Scientist: The target is a Methylacidiphilum hemoglobin-like flavoprotein fused to a Roadblock/LC7 domain. Its sequence, possibly a single domain, is: MTQERIKLIQKSWLYVMDKADEAGRLFYKRLFEVEPNVRSLFKENIEKQGKKLIDVINWIVLNLQDIDTVFGGAKELARRHVRYGVQVEHYPLVGHTLIWTLGNIIGKEWTKELEQAWTEAYEALSQVMIEEHKKGQ

The starting antibody Fv is: VH: EVQLQQSGAELVRAGSSVKMSCKASGYNFTDNSLNWVKQRPGQGLEWIGYIDPYDGITKYNEKFKGKTTLTVDKSSSTAYMQLRSLTSEDSAVYFCARFPIFDFFDDEIYWGQGTTLTVSS VL: DIQMTQTTSSLSASLGDRVTISCRASQDITSFLNWYQQKPDGTVSLLIYYASNLASGVPSRFSGSGSGTDYSLTISNLEQEDIATYFCQQALSLPLTFGGGTKLEIK

Here is the predicted structure of the unmutated complex.
């Protein structure tokens, strides 16, 4: 991740935070449309789940300059996900859904470069989480 | 039923080192980072650092780099903090605490009872 | 580093009172804020996480509010067991930092 891409992500995220409730709802609506079977992994209502998702992403985005701490948090989360029944194939699903959601929320400011920056960040994070998930097996 | 049981009070000479412990029970020890916090008498709380028990990776507050070493023993579910080159400034109560790194949406934060350290000249 | 300020270091109130304790961050911490209670015996426990969520087992007379740089802990209907020191803590970035504490006494 270059500093330039980190700054692009952080700037674009401001648009999403202005529409945080909508972003959370849209993400889970899309996720359950694409893969209905994952709904059983979520114990709380969708409004609460949406808020939690946005808060986690917000923390990650705000700390991207301290990537080692972000990866530490991701590893902890991945270990908990194994106990929740999350599977390795769920990480690409979440990633594609997130990128789709950001594009829809950000709208005309969504560019190919921004899509690539967010995709790179998510793939780096998910790779760390997938590796940690496999260790817990 | 999560418990963090800390070792007993210590009285040590200035210039020496001390190692205190924090034994975890009631959860899977390697699931969450363990943090250490300093409280001097009548003063606020200072975060010292954390250790991830799974792989031993540490992060330190810059103020405590060189003063402290955090380690774990997975087999006994015990975390350790060593303080070196003790001065009267190190006299304090030291807490271990289980904070998930993503603790802002999670109420699974637990504190040990604290270990009192007194440094004599 | 993010500095956390609790301007009131001690506070006296009567049983049954409503008490508000303030906490200010040196920058926007976007609700990444916890409140802790330290009893006179030194025991520390979580009261509020993420600015406004009540931790399990904490009485409903405790509540948290605020956003940005300004946060508050409110205790309604003060009880004897609420004698403690209350700390705020930002959870946005390392190093984790705490307010100086507000000692609550019953007069």

With each chain numbered sequentially, what does the site look like?

Colleague: The structures and outcomes here are all computed, not measured. The site is mostly helical. Heavy-chain CDR-H3 covers a hydrophobic patch around target V56, W59, I60 and L77, while CDR-H1 and CDR-H2 meet the charged target residues K75, E76, R79 and R83. The light chain also reaches target W59 and its neighbors.

Scientist: What does heavy-chain D52E+Y54S do?

Colleague: It is predicted to boost binding and becomes the parent. In CDR-H2, D52's salt bridge to target R79 disappears, as does Y54's packing against R79 and K135. The replacements only graze the target, so the contacts don't explain the gain.

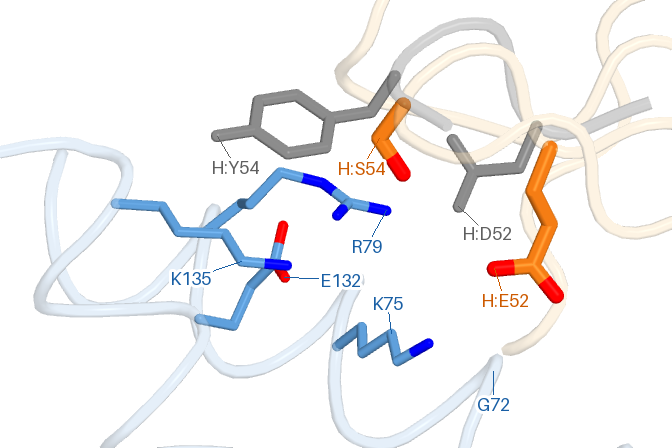
Heavy-chain D52E+Y54S, with old side chains gray and new ones orange, near target G72, K75, R79 and K135 in blue. These views use one predicted model apiece and draw its polar contacts as dashes; the text follows the consensus of the predictions, so the two can differ.

Scientist: And heavy-chain D31K+F102W?

Colleague: A large predicted loss. K31 keeps the backbone hydrogen bond to target R79 but cannot form D31's salt bridge with target R83. W102 covers the same hydrophobic residues as F102. Charge reversal near arginines or the bulkier ring could be responsible.

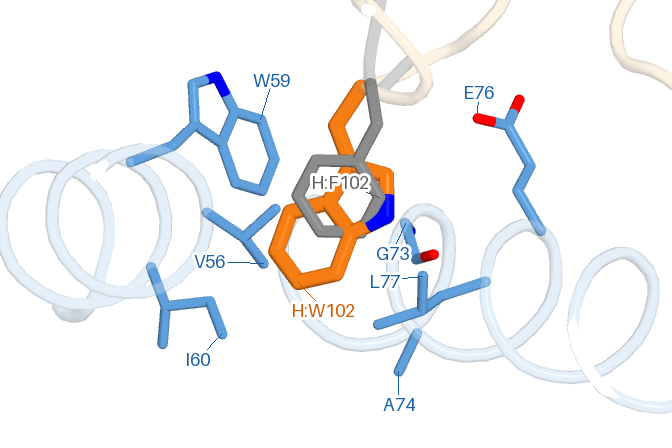
Heavy-chain F102W among target V56, W59, I60 and L77.

Scientist: What about heavy-chain N28T?

Colleague: Predicted binding is essentially unchanged, so the parent stays. Neither side chain at this CDR-H1 position makes lasting contact with the target.

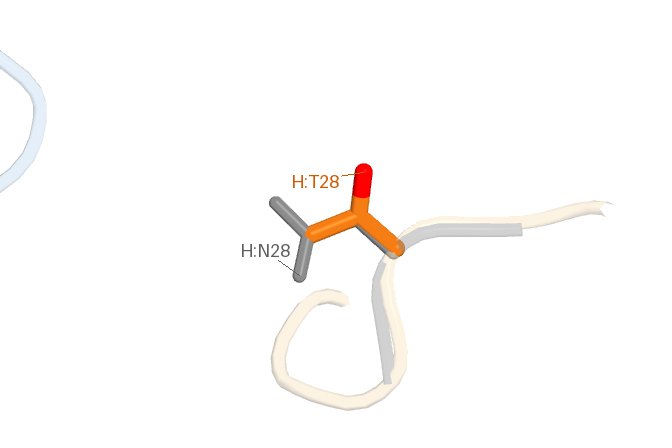
Heavy-chain N28T, with no target residue near enough to show.

Scientist: How does heavy-chain D55A+I101G fare?

Colleague: It underperforms in silico. Alanine gives up the salt bridge to target K75. Glycine retains the backbone hydrogen bond to target E76 but lacks isoleucine's packing against W59, G72, G73 and E76. Either missing side chain could account for the loss.

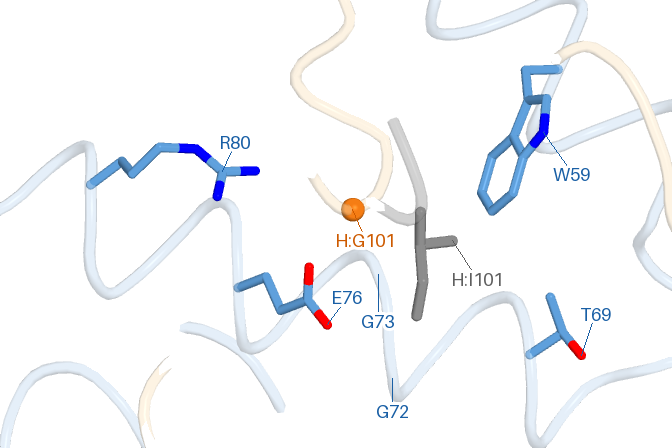
Heavy-chain I101G beside target W59, G72, G73 and E76.

Scientist: What happens with heavy-chain F105E + light-chain T30Q?

Colleague: This trial brings a predicted gain, and both mutations enter the parent. Heavy-chain F105 lies against target K52, V56 and R80, whereas E105 touches only K52. Light-chain Q30 trades threonine's hydrogen bond to target N58 for packing against L62, and heavy-chain E52 gains a salt bridge to target K75. Glutamate may suit the basic surroundings, but neither mutation is tested alone.

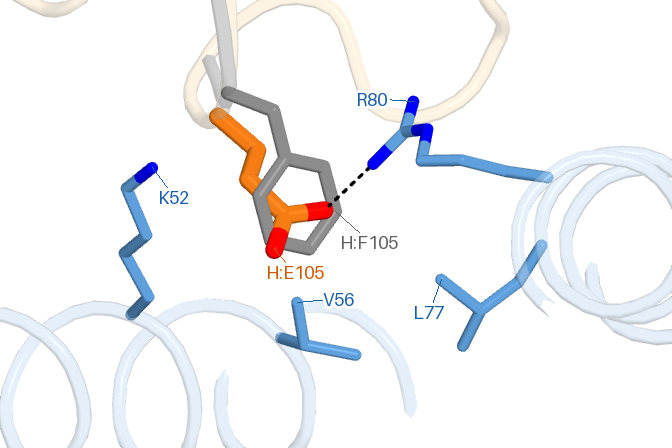
Heavy-chain F105E near target K52, V56 and R80.

Scientist: And heavy-chain F104Y?

Colleague: It roughly ties in silico and is not kept. F104 rests against target D55, V56 and W59, while tyrosine finds no stable contact. New interactions elsewhere, including a salt bridge from heavy-chain E108 to target R80, may compensate.

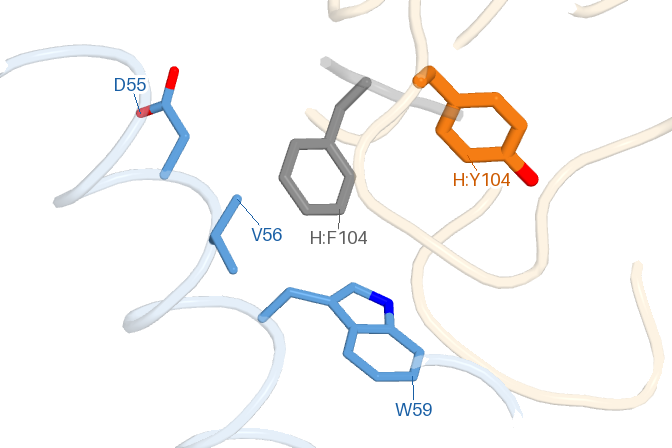
Heavy-chain F104Y beside target D55, V56 and W59.

Scientist: What does heavy-chain F99I do?

Colleague: It outperforms the parent in silico and replaces it. Neither residue has a steady hold on the target, but heavy-chain F102 now reaches target A74, and light-chain Q30 hydrogen-bonds to target N58. The effect may be indirect, through the way CDR-H3 settles.

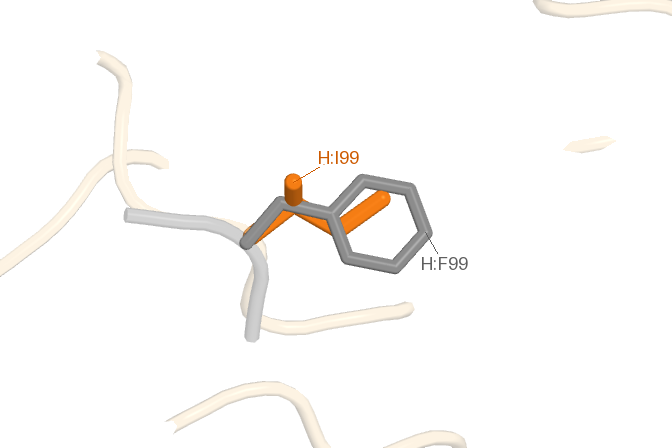
Heavy-chain F99I, with no target residue within drawing range.

Scientist: How about heavy-chain I57V+D106N?

Colleague: The pair is predicted to diminish binding sharply. Valine loses only a glancing contact with target K75, but neutral N106 forfeits a salt bridge to target R80. Heavy-chain E105 also loses its bridge to R80 and sits near the like-charged target D55. Disrupted charge pairing is a plausible cause, although heavy-chain D103 picks up R80.

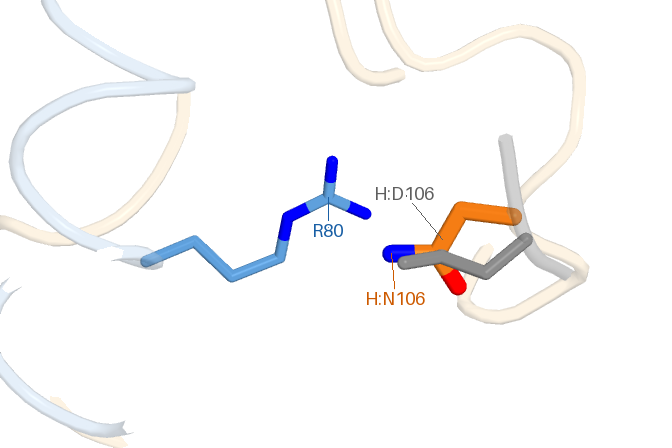
Heavy-chain D106N next to target R80.

Scientist: And heavy-chain I101F+E105L?

Colleague: There is no clear predicted change, and the parent stands. F101 preserves isoleucine's contacts and adds target T69. L105 replaces the salt bridge that E105 now makes to target R80 with packing against K52 and R80, while still touching V56. The extra packing may offset the missing charge.

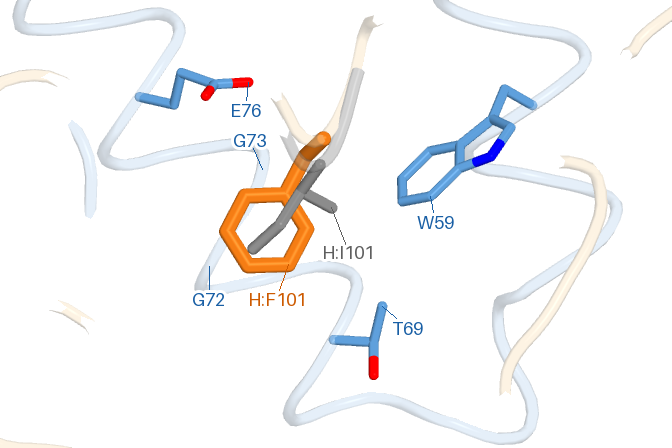
Heavy-chain I101F near target W59, T69, G73 and E76.

Scientist: What comes of heavy-chain F104I?

Colleague: A predicted loss. Isoleucine still touches target D55 but no longer reaches V56 or W59. Tyrosine loses those contacts without a penalty, so lost packing alone doesn't explain this. The loop may accommodate an aromatic ring better than a branched side chain.

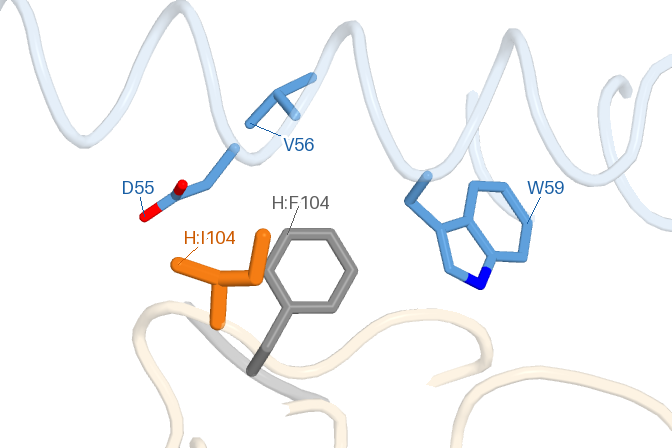
Heavy-chain F104I beside target D55, V56 and W59.

Scientist: How does heavy-chain D31Y+Y50H compare?

Colleague: It underperforms badly in silico. Y31 leans against target R79 but lacks aspartate's salt bridge to R83 and the backbone hydrogen bond to R79. H50 drops a faint contact with target T69. Both trials that replace heavy-chain D31 fare very poorly, suggesting that its charge matters, though each includes another mutation.

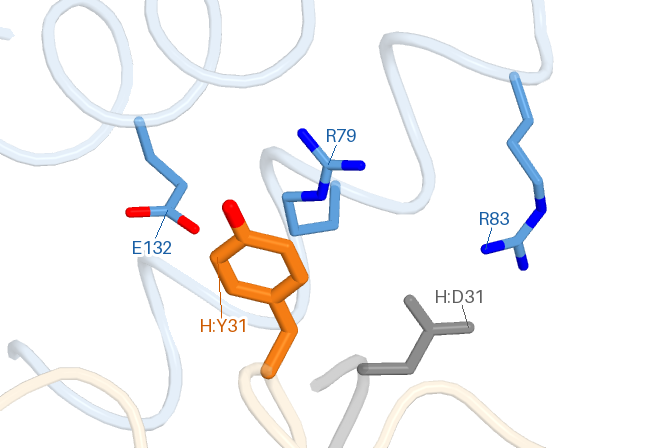
Heavy-chain D31Y near target R79, R83 and E132.

Scientist: And heavy-chain F104Y + light-chain Y50F?

Colleague: Together they are predicted to diminish binding. Without its hydroxyl, light-chain residue 50 loses the hydrogen bond to target D55, and its packing there goes too. Heavy-chain Y104 touches target V56 and R80, leaving D55 and W59. Since F104Y alone is neutral on an earlier parent, Y50F is the likelier cause.

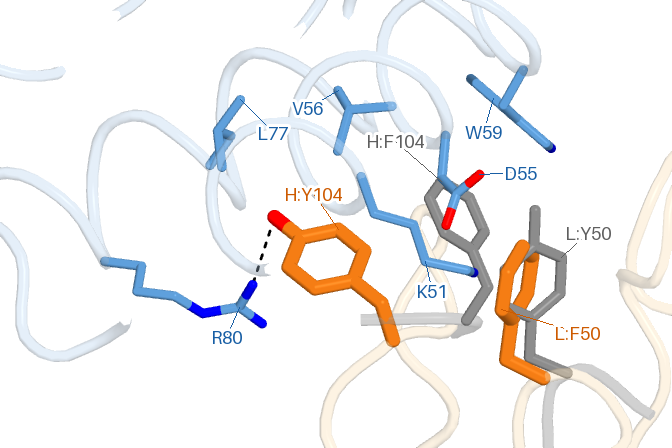
Heavy-chain F104Y + light-chain Y50F around target D55, V56, W59 and R80.

Scientist: What about heavy-chain F102M?

Colleague: It comes out about level in silico, so F102 stays. Methionine holds on to target W59, I60 and G73 but not V56, A74 or L77. A flexible hydrophobic side chain apparently fills enough of this patch.

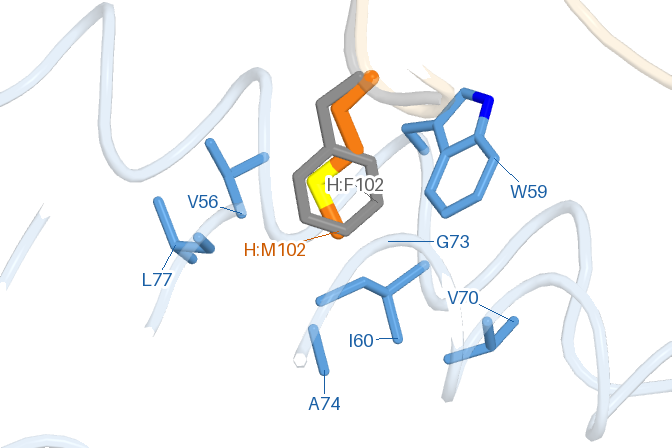
Heavy-chain F102M among target V56, W59, I60, G73 and L77.

Scientist: What does heavy-chain I101L+E105L do?

Colleague: Predicted binding hardly moves, and neither mutation is kept. L101 loses target W59 but retains G72, G73 and E76, including the backbone hydrogen bond. L105 again exchanges the salt bridge to target R80 for packing. Both positions seem to have some latitude.

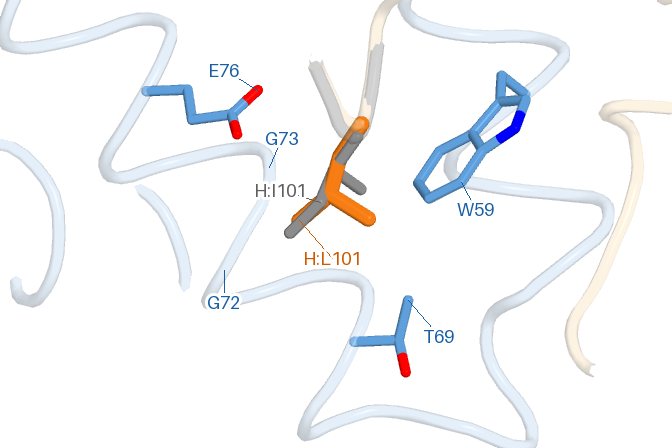
Heavy-chain I101L near target W59, G72, G73 and E76.

Scientist: And heavy-chain N32D+Y50F?

Colleague: That gives a predicted loss. N32 hydrogen-bonds to target E76, whereas D32 puts a negative charge beside it. D32 gains a salt bridge to target R80, but heavy-chain E105 loses its own, and F50 no longer brushes target T69. Repulsion may contribute, especially as heavy-chain E52 also approaches target E76.

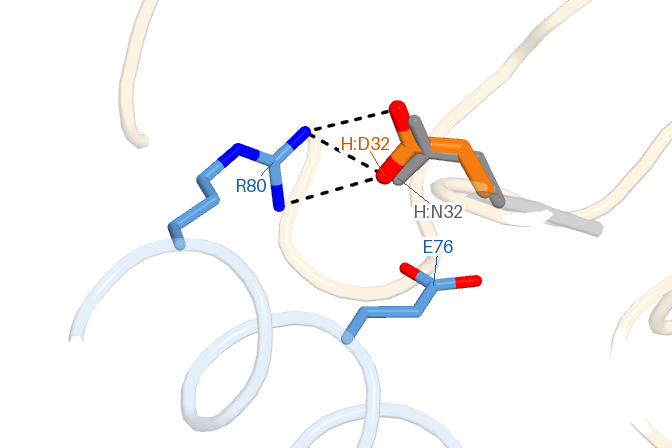
Heavy-chain N32D beside target E76 and R80.

Scientist: How does light-chain F32L fare?

Colleague: It is predicted to diminish binding greatly. This CDR-L1 phenylalanine packs against target W59, which leucine scarcely reaches. The broad ring probably suits tryptophan's flat surface. Heavy-chain N32 and E105 also lose their polar links to target E76 and R80, so the effect may spread across the interface.

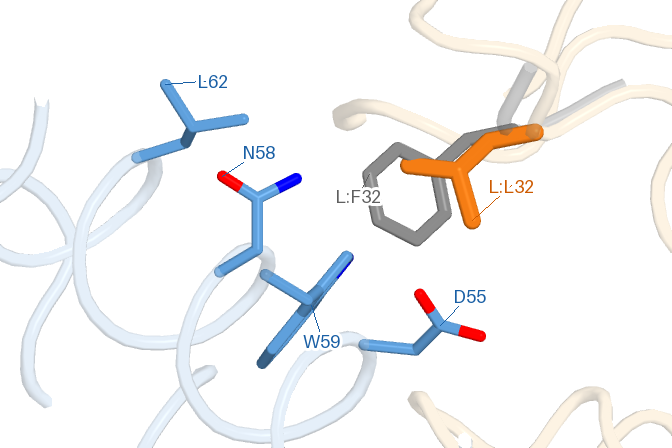
Light-chain F32L near target D55, N58, W59 and L62.

Scientist: Which design is best overall?

Colleague: The one carrying heavy-chain D52E+Y54S+F99I+F105E and light-chain T30Q. It far outperforms the start in silico, with a confidently predicted interface. Its sequence is: VH: EVQLQQSGAELVRAGSSVKMSCKASGYNFTDNSLNWVKQRPGQGLEWIGYIEPSDGITKYNEKFKGKTTLTVDKSSSTAYMQLRSLTSEDSAVYFCARIPIFDFEDDEIYWGQGTTLTVSS VL: DIQMTQTTSSLSASLGDRVTISCRASQDIQSFLNWYQQKPDGTVSLLIYYASNLASGVPSRFSGSGSGTDYSLTISNLEQEDIATYFCQQALSLPLTFGGGTKLEIK

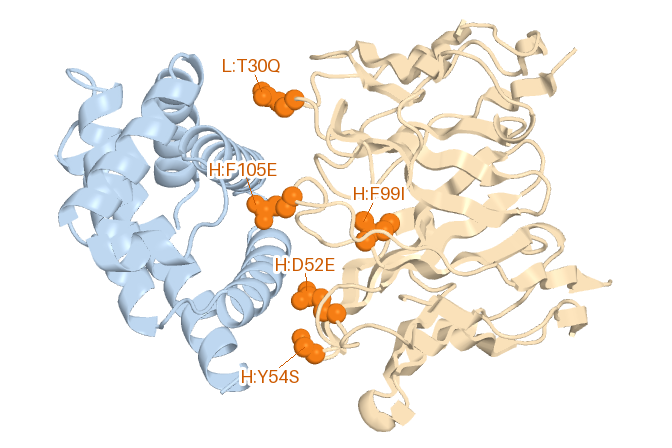
The final complex, with the target pale blue, the binder pale orange and side chains that differ from the start as orange spheres.

Scientist: So what does this target want from a binder?

Colleague: The predictions favor hydrophobic cover around target W59, with aromatic rings at light-chain 32 and heavy-chain 104. Heavy-chain 101 and 102 accept more than one sizable hydrophobic residue, and heavy-chain 99 does better with isoleucine than phenylalanine.

Around that center, they favor acids facing the target's basic residues: heavy-chain D31 toward R83, D106 toward R80, and E52 and D55 toward K75. Target E76 and D55 appear to prefer neutral hydrogen-bond partners, heavy-chain N32 and light-chain Y50 respectively. These polar preferences rest on paired mutations and are less certain, and heavy-chain 105 seems to accept either glutamate or leucine.

The predictions argue against leucine at light-chain 32 and isoleucine at heavy-chain 104. More tentatively, they disfavor glycine at heavy-chain 101, removing the acids at heavy-chain 31 or 106, and placing a negative charge beside target E76.